The starting design is a nanobody (VHH) of 116 residues that lies against a mostly helical surface of PhnG, a protein of the phosphonate C-P lyase system from Clostridium. Nothing here comes from a binding experiment: structures and outcomes alike are computed predictions.

Target sequence: MDRKKRTEILIRGNKNLHIELAEQIKSKYKINVVEEPENGLVMIKMRETAKRELFYLGEVLVTEAKVSINGTLGMGIVVGDNEELALNLAIIDCAYKCNFEETLCWNTLLTKEAIEINKKEFKEASKILKTKVDFRTMDV

Starting design: EVQLVESGGGLVQAGGSLRLSCAASGSISDDDVLGWYRQAPGKQRVVVASILSEDITDYSNSVKGRFTISRDNAKNTVYLQMNSLKPEDTAVYYCWLMTSNFERYWGQGTQVTVSS

Co-folded model of the target and the binder:
């Protein structure tokens, strides 16, 4: 499972999943916090069609954390004020980069949560799909 | 609350086989994740295997190809078939269940001893 997909699952899913995965690593490995969870602002670039090249600067609050295990750097960034998730994303990122054995048994947990996220999105979409059902999306 | 009770542990010679069973109180949902951990003397508890469905399973590298996890929801039971056992497989084996709310439950453990 690639980094983008697992990160989406961990952000959109039940918070206890990222807590559980991070705890498996924290209980076994020494984690060096390189950058404590910290709020920052990310600029949003917007294009104004009337002016063509005018950029409106919007800002979104993010939380970013960086950790190191055995000299390998892991990073977590999330929209909003969520220090725990940012730190746990950094720890999880580091665990995958180190190829720790724990990551080999995480596929079951991540796949289960991906299924739960998809069920929730299907329920929201079914309120609109009175004449159509996309079984190709649900039949996996 | 879910209670988990392991059985099937014991003494076995190296190269032998053993089958662990874990019975859960109440019904096991298809959404529950079940698994096995083990703890050798003086060591931390480590993951062995986990299962969501017959097609969605995970194993630690030390047991791949030798151990097989399976579940029977009608019997509220998870199994660990352990083949080609080695002395380093000696540990207390714990059944483990995670609910859809990510609540974790542990069994009391069953001793597996592999003699050389």
């Amino acid at each position: 499972m690639d980094r983008k997909k697992r990160t989406e699952i961990l952000i959109r899913g039940n918070k206890n999943l990222h807590i559980e995965l991070a705890e498996q690593i924290k209980s076994k490995y020494k984690i060096n916090v390189v950058e404590e969870p910290e709020n920052g602002l990310v600029m949003i670039k917007m294009r104004e069609t009337a002016k063509r090249e005018l950029f409106y600067l919007g800002e979104v609050l993010v939380t970013e954390a960086k950790v190191s295990i055995n000299g390998t750097l892991g990073m977590g960034i999330v929209v909003g004020d969520n220090e725990e998730l940012a730190l746990n994303l950094a720890i999880i990122d580091c665990a995958y980069k180190c190829n720790f054995e724990e990551t080999l048994c995480w596929n079951t947990l991540l796949t289960k949560e991906a299924i739960e996220i998809n069920k929730k999105e299907f329920k929201e979409a079914s309120k609109i799909l009175k004449t159509k059902v996309d079984f190709r999306t649900m039949d996996v | 609350e879910v209670q988990l009770v392991e059985s099937g542990g014991g003494l076995v010679q190296a190269g032998g086989s053993l089958r662990l069973s874990c019975a859960a109180s109440g019904s096991i949902s298809d959404d529950d994740v079940l698994g096995w951990y083990r703890q050798a003397p003086g060591k931390q508890r480590v993951v062995v295997a986990s299962i969501l469905s017959e097609d969605i399973t995970d194993y630690s590298n030390s047991v791949k190809g030798r151990f097989t996890i399976s579940r029977d929801n009608a019997k509220n039971t998870v199994y660990l078939q352990m083949n080609s056992l080695k002395p380093e497989d000696t540990a207390v084996y714990y059944c483990w269940l995670m609910t859809s709310n990510f609540e974790r439950y542990w069994g009391q453990g069953t001793q597996v001893t592999v003699s050389s």

Residues are numbered sequentially along each chain, not by an antibody scheme. The binder's CDR2 loop, with Val33 of CDR1, rests on the target helix that carries Leu104 through Lys112. CDR3 touches that helix too and reaches across to the target's Asn14, Asn16, Leu17 and Glu20. Each round alters the working design, the best one so far, and every substitution is in the binder.

## Round 1: I51K and D58I

In CDR2, Ile51 only grazes the target's Thr108. Asp58 rests against the target's Leu104, Cys105, Asn107 and Thr108, hydrogen bonding to the backbone of the last two and to the Thr108 side chain. What is the predicted binding outcome of I51K with D58I?

A large reduction, with no reliable placement on the target, so the starting design stays. Isoleucine cannot make the aspartate's hydrogen bonds, which is a plausible cause, though the new lysine may contribute.

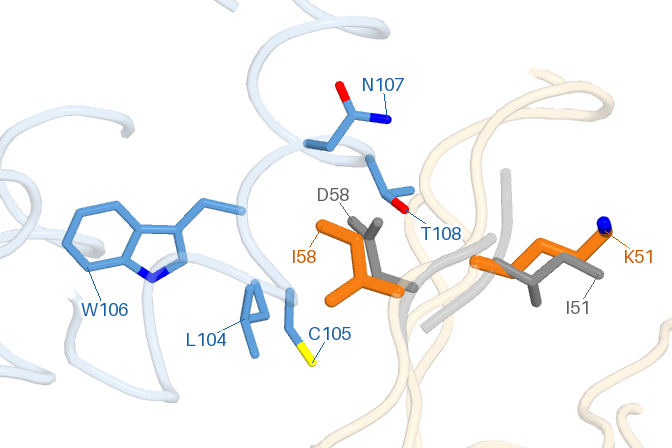
D58I and I51K laid onto the earlier pose, with old side chains in gray, new ones in orange and target residues Leu104 to Thr108 in blue. Only one of the repeated predictions is pictured each time, with dashes for its possible hydrogen bonds; the text counts only contacts that most of the models share.

## Round 2: Y59E

Tyr59 of CDR2 brushes the target's Leu104 and Cys105. Should Y59E be carried forward?

No; it is predicted to undermine binding, and the variant's position is uncertain. Such light contacts explain little, although the ring may support the loop, or an added negative charge may be unwelcome here.

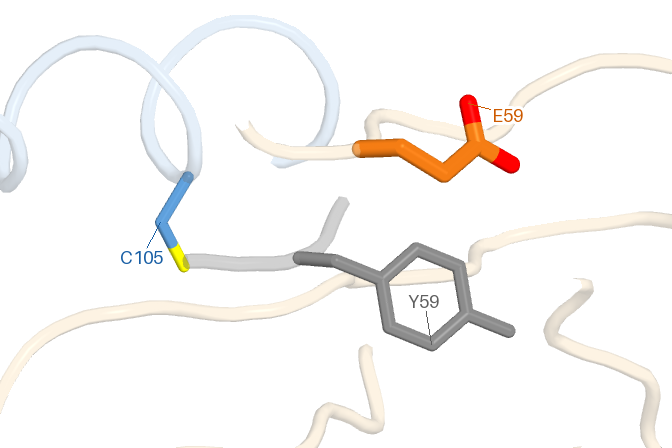
Y59E beside the target's Cys105.

## Round 3: L52I and F102L

Leu52 of CDR2 leans on the target's Lys112, while Phe102 of CDR3 nestles among the target's Asn14, Asn16, Leu17 and Glu113. Do L52I and F102L together push the predicted affinity up or down?

Far down, and neither is kept. There is no dependable bound structure to inspect. Both substitutions preserve hydrophobic character while changing shape, which suggests that shape matters, but this round cannot apportion the loss.

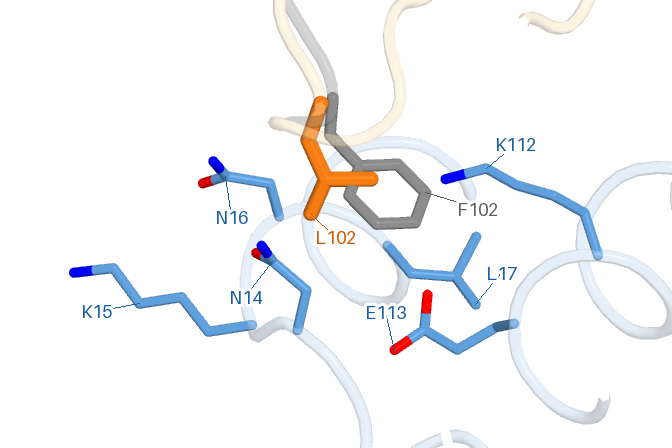
F102L overlaid on the earlier pose, near the target's Asn14 to Leu17, Lys112 and Glu113.

## Round 4: V33L and I56L

Val33 of CDR1 sits against the target's Thr108, Leu109 and Lys112, and Ile56 of CDR2 against Thr108 and Thr111 on the same helix. What do V33L and I56L do to modelled binding?

They reduce it sharply, leaving no clear docking position, and both are dropped. The longer leucine may crowd the helix at position 33, or the shifted branch may fit poorly at 56.

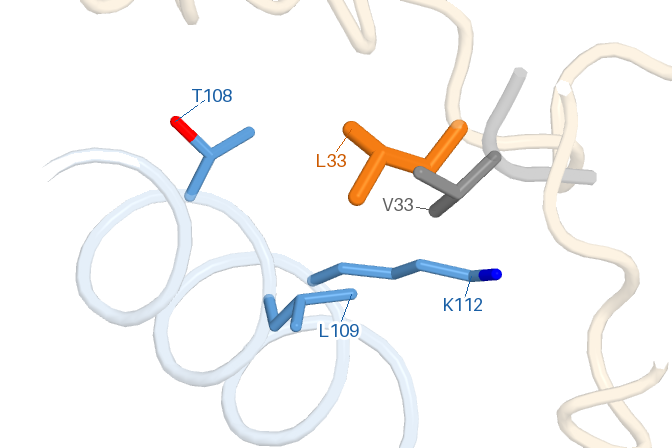
V33L with the target's Thr108, Leu109 and Lys112.

## Round 5: M98K

Met98 of CDR3 lies against the target's Glu20 and Leu109. Does M98K belong in the working design?

No; predicted binding falls steeply, and the complex becomes uncertain. Lysine could in principle pair with Glu20, but the binder's Arg104 already does. A likely cost is burying a charge beside the hydrophobic Leu109.

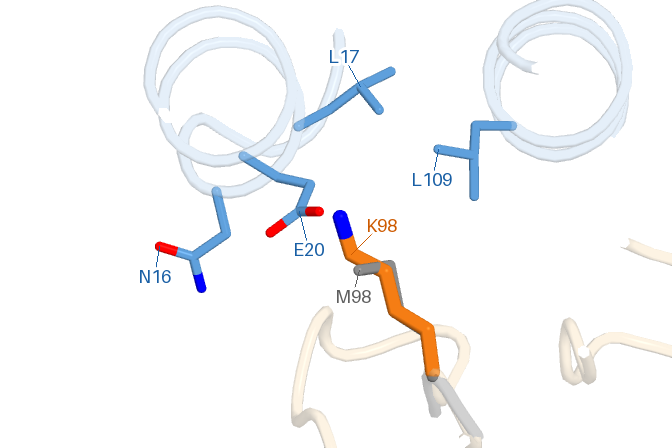
M98K laid onto the earlier pose, with the target's Asn16, Leu17, Glu20 and Leu109.

## Round 6: D58L

The binder's Asp58 hydrogen bonds to the target's Asn107 and Thr108 and also touches Leu104 and Cys105. Which way does D58L move the computed affinity?

Down, by a long way, so Asp58 stays. No trustworthy pose emerges. Leucine branches much as aspartate does but has no oxygens in its side chain, so the hydrogen bonds are probably what this position supplies.

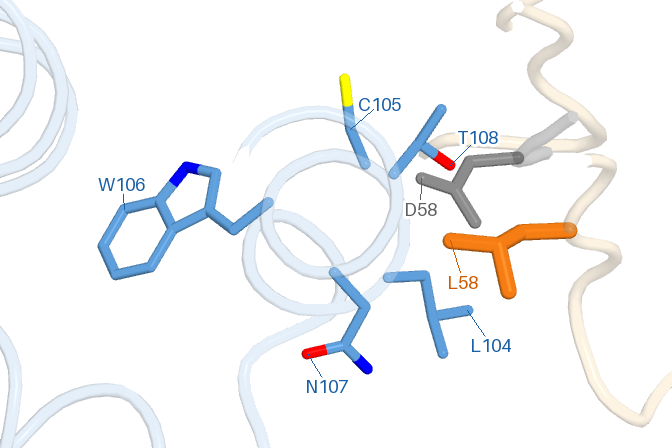
D58L alongside target residues Leu104 to Thr108.

## Round 7: L52Q

Leu52 of CDR2 rests on the target's Lys112. What is the expected effect of L52Q on binding?

A large reduction, without a settled placement, and Leu52 is retained. Lysine has a long hydrocarbon stem beneath its charged tip, and leucine may cover that stem better than a polar glutamine can.

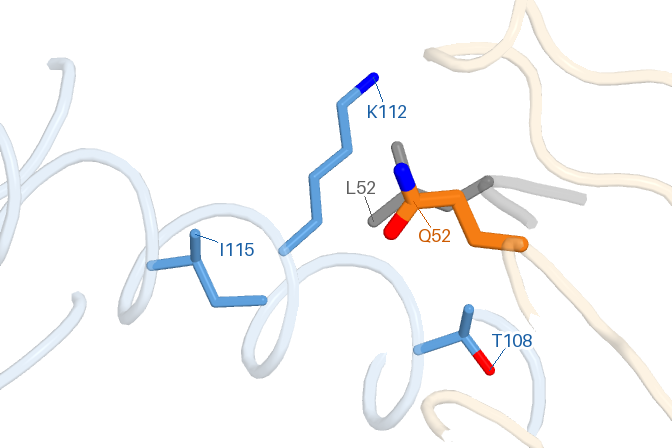
L52Q near the target's Thr108, Lys112 and Ile115.

## Round 8: D31T

Asp31 of CDR1 forms a salt bridge with the target's Lys119 and lies close to the like charge of the target's Glu116. Should D31T be carried forward?

Yes; it is predicted to boost binding and joins the working design. Thr31 makes only glancing contact with the target's Lys112, Glu116 and Lys119. Relief from repulsion seems to outweigh the lost salt bridge, a kind of bond that often contributes little when exposed to water.

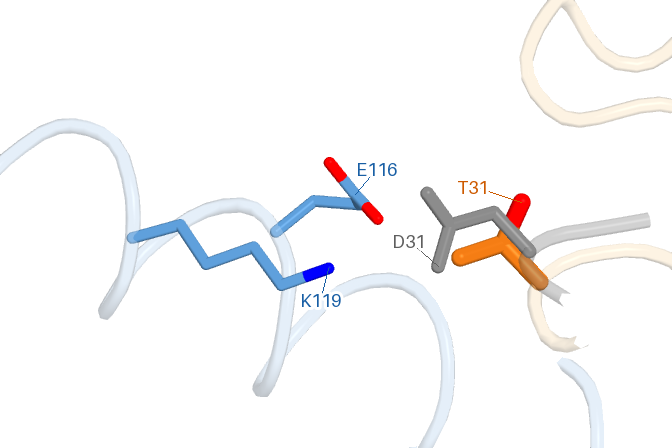
D31T with the target's Glu116 and Lys119.

## Round 9: S50A

Ser50 of CDR2 hydrogen bonds to the target's Thr108. Does S50A raise or lower the predicted affinity?

It lowers it greatly, the binder cannot be placed with confidence, and the substitution is discarded. Alanine is serine without the hydroxyl, so it presumably gives up a polar contact and offers nothing in exchange.

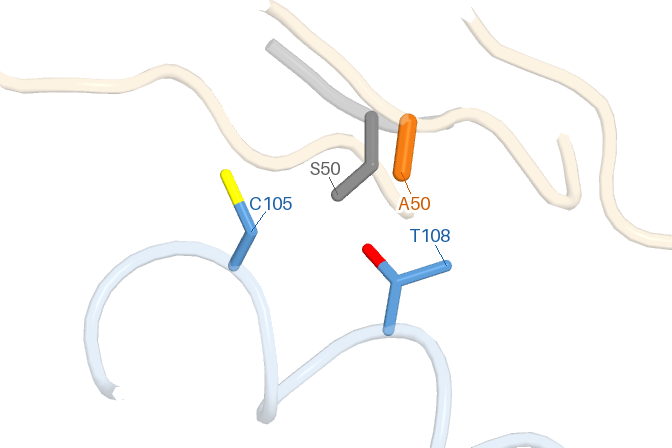
S50A next to the target's Cys105 and Thr108.

## Round 10: F102L

The ring of the binder's Phe102 touches the target's Asn14, Asn16, Leu17 and Glu113. What is the modelled binding outcome of F102L alone?

A large reduction, with no credible complex, so the working design is unchanged. A broad, flat ring can span these two segments of the target, and the smaller leucine probably cannot.

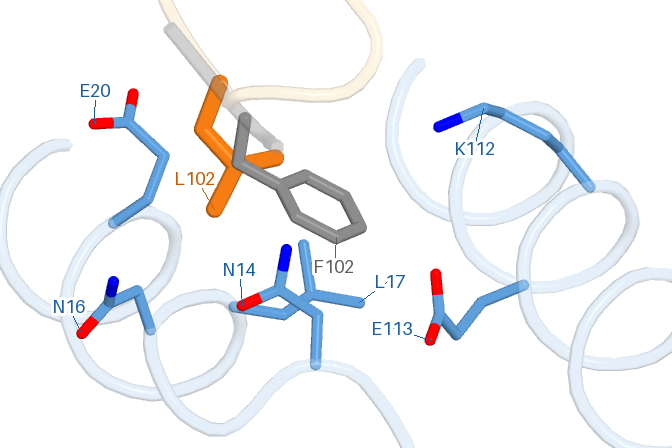
F102L among the target's Asn14, Asn16, Leu17, Glu20, Lys112 and Glu113.

## Round 11: L52V

In the working design, Leu52 now contacts the target's Thr111 as well as Lys112. Is L52V worth adopting?

No; it is predicted to weaken binding severely, and its contacts cannot be read reliably. Valine is hydrophobic but may be too short to reach the helix. Taken with L52Q, this suggests that the position needs both reach and a nonpolar tip.

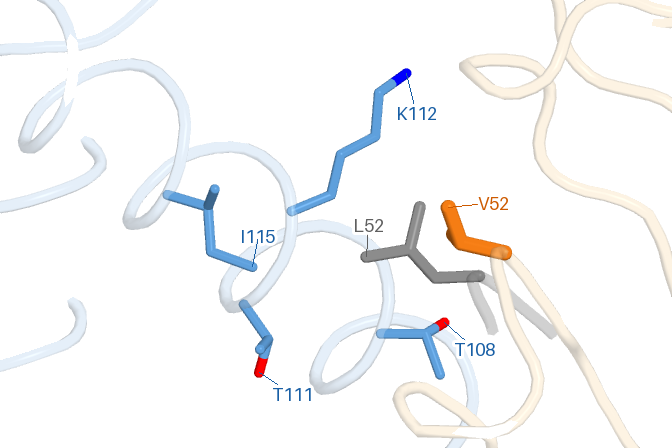
L52V with the target's Thr108, Thr111, Lys112 and Ile115.

## Round 12: S100P

Ser100 of CDR3 hydrogen bonds through its backbone to the target's Lys112. Does S100P send the computed affinity up or down?

Steeply down, with no well-defined pose, and serine stays. Even a backbone contact can depend on the residue: proline restricts backbone angles and lacks an amide hydrogen, so it may bend the loop out of position.

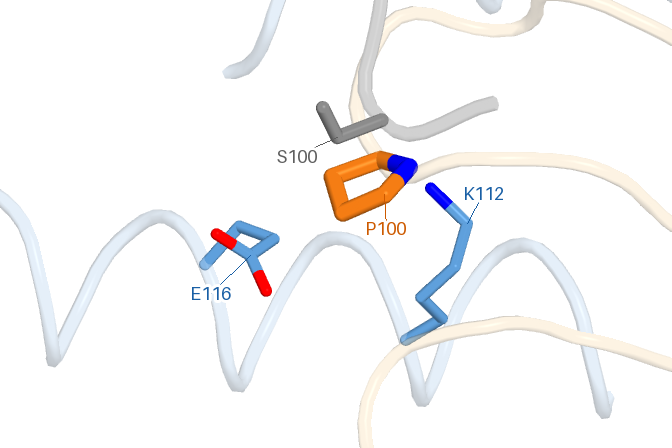
S100P near the target's Lys112 and Glu116.

## Round 13: T31D and T99Y

Thr31 of CDR1 skims the target's Lys112, Glu116 and Lys119, and Thr99 of CDR3 just reaches Lys112. What happens to predicted binding with T31D and T99Y?

It drops heavily, the placement becomes doubtful, and both threonines remain. T31D undoes the earlier gain and presumably restores the repulsion from Glu116. The bulky tyrosine may disturb CDR3 as well, but its effect is not isolated.

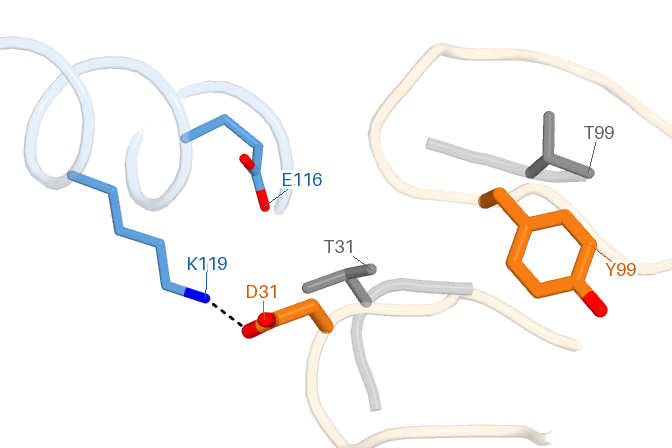
T31D and T99Y, with the target's Glu116 and Lys119.

## Round 14: V33A

The binder's Val33 fits against the target's Thr108, Leu109 and Lys112. Should V33A go into the working design?

No; modelled binding is much weaker, and no convincing arrangement appears. Removing two methyl groups probably leaves a gap against the helix. The larger leucine also fares badly, though alongside I56L, so a narrow size preference is only a possibility.

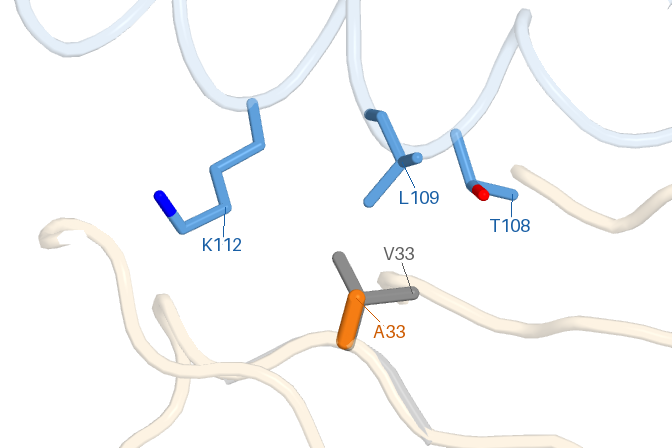
V33A overlaid on the earlier pose, against the target's Thr108, Leu109 and Lys112.

## Round 15: F102Y

Phe102 of CDR3 lies among the target's Asn14, Asn16, Leu17 and Glu113. In which direction does F102Y push the predicted affinity?

Up, by a large margin, and it joins D31T in the working design. Tyr102 keeps those contacts and adds hydrogen bonds to the target's Lys112 and Glu113, while the binder's Leu52 loses touch with the target's Thr111. The likely advantage is that the ring still fills the site while its new hydroxyl finds polar partners.

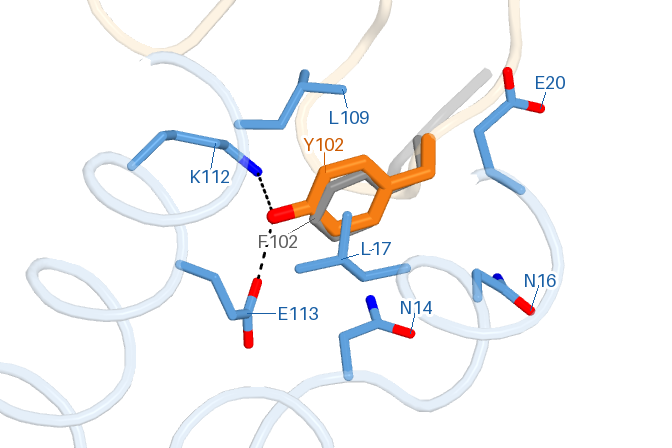
F102Y surrounded by the target's Asn14, Asn16, Leu17, Glu20, Leu109, Lys112 and Glu113.

## Round 16: S50Y and M98S

Ser50 of CDR2 now touches the target's Cys105 besides hydrogen bonding to Thr108, and Met98 of CDR3 rests on the target's Glu20 and Leu109. What is the computed binding outcome of S50Y with M98S?

An improvement, and both are carried forward. Tyr50 lies across the target's Cys105, Thr108 and Leu109 and hydrogen bonds to Gln24, while Ser98 hardly reaches Leu109. Elsewhere in the binder, Trp96 gains contact with the target's Leu109 and Ser60 regains it with Glu101. Asp58 recovers a hydrogen bond to the target's Thr108 but no longer packs against that residue.

Unlike alanine, tyrosine replaces the contacts of Ser50 with new ones, and the small Ser98 may make room around Leu109. Neither substitution is tried alone, so the credit belongs to the pair.

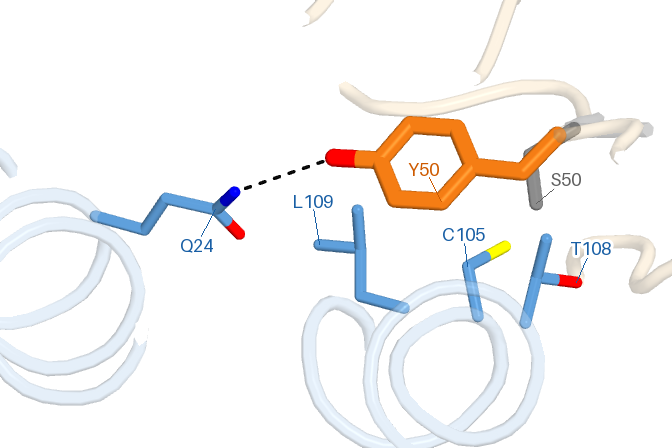
S50Y with the target's Gln24, Cys105, Thr108 and Leu109.

## Round 17: D58N and Y102F

The binder's Asp58 holds its hydrogen bonds to the target's Asn107 and Thr108. Tyr102 now hydrogen bonds to the target's Glu113, and its packing extends to Leu109 and Lys112. Should D58N and Y102F be adopted?

No; together they are predicted to undermine binding badly, leaving the pose unresolved. Y102F removes the hydroxyl behind an earlier gain, and asparagine may accept hydrogen bonds less well than aspartate. The separate cost of D58N is unknown.

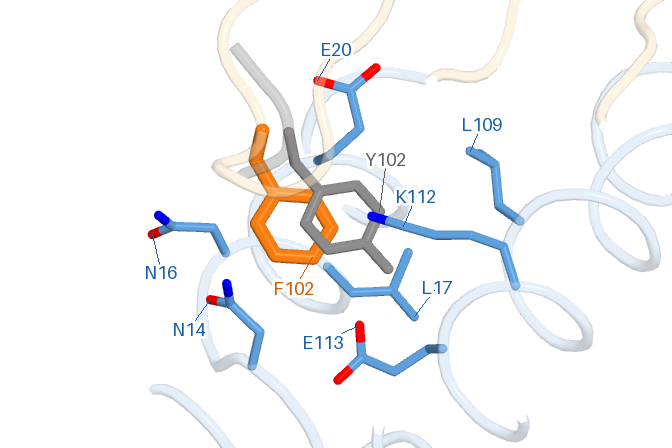
Y102F laid onto the earlier pose, with target residues including Asn14, Leu17, Lys112 and Glu113.

## Round 18: I56V

Ile56 of CDR2 sits against the target's Thr108 and Thr111. Does I56V move the predicted affinity up or down?

Neither direction, it seems, and the working design keeps Ile56. Val56 touches the same threonines, suggesting that the branch near the backbone, which both residues share, matters more than isoleucine's extra carbon.

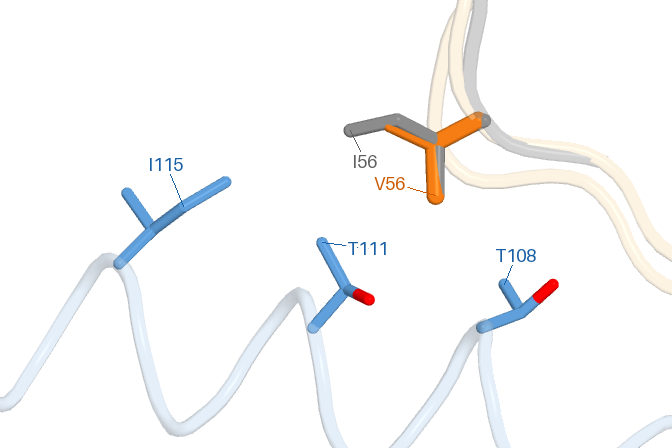
I56V beside the target's Thr108, Thr111 and Ile115.

## What the target wants

The best design carries D31T, S50Y, M98S and F102Y. It is predicted to bind far better than the starting design, and its interface is modelled with confidence.

Final design: EVQLVESGGGLVQAGGSLRLSCAASGSISDTDVLGWYRQAPGKQRVVVAYILSEDITDYSNSVKGRFTISRDNAKNTVYLQMNSLKPEDTAVYYCWLSTSNYERYWGQGTQVTVSS

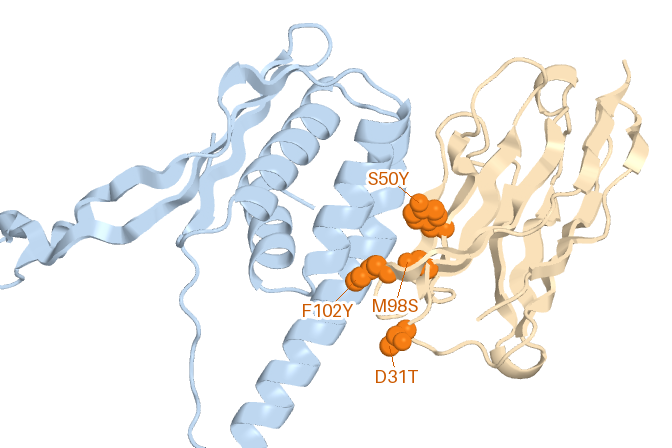
The whole final complex, with the target in pale blue, the binder in pale orange and the side chains that differ from the start as orange spheres.

The predictions favor a binder that fits closely along the target helix around Thr108, Leu109 and Lys112, with polar anchors on either side. One anchor is the binder's Asp58, hydrogen bonded to the target's Asn107 and Thr108. The other is Tyr102, whose ring spans two target segments and whose hydroxyl appears to engage Glu113. The binder's Arg104 adds a salt bridge to the target's Glu20, though its importance is untested.

Between the anchors, the favored binder side chains are nonpolar and suitably sized: valine at 33, leucine at 52, and isoleucine or valine at 56. Tyrosine at 50 is favored together with a small serine at 98, and neutral threonine is preferred to aspartate at 31, near the target's Glu116.

The predictions argue against stripping the polar groups from 50 or 58, shrinking 33 or 52, making 52 polar, or losing the ring at 102. They also disfavor glutamate at 59, lysine at 98 and proline at 100.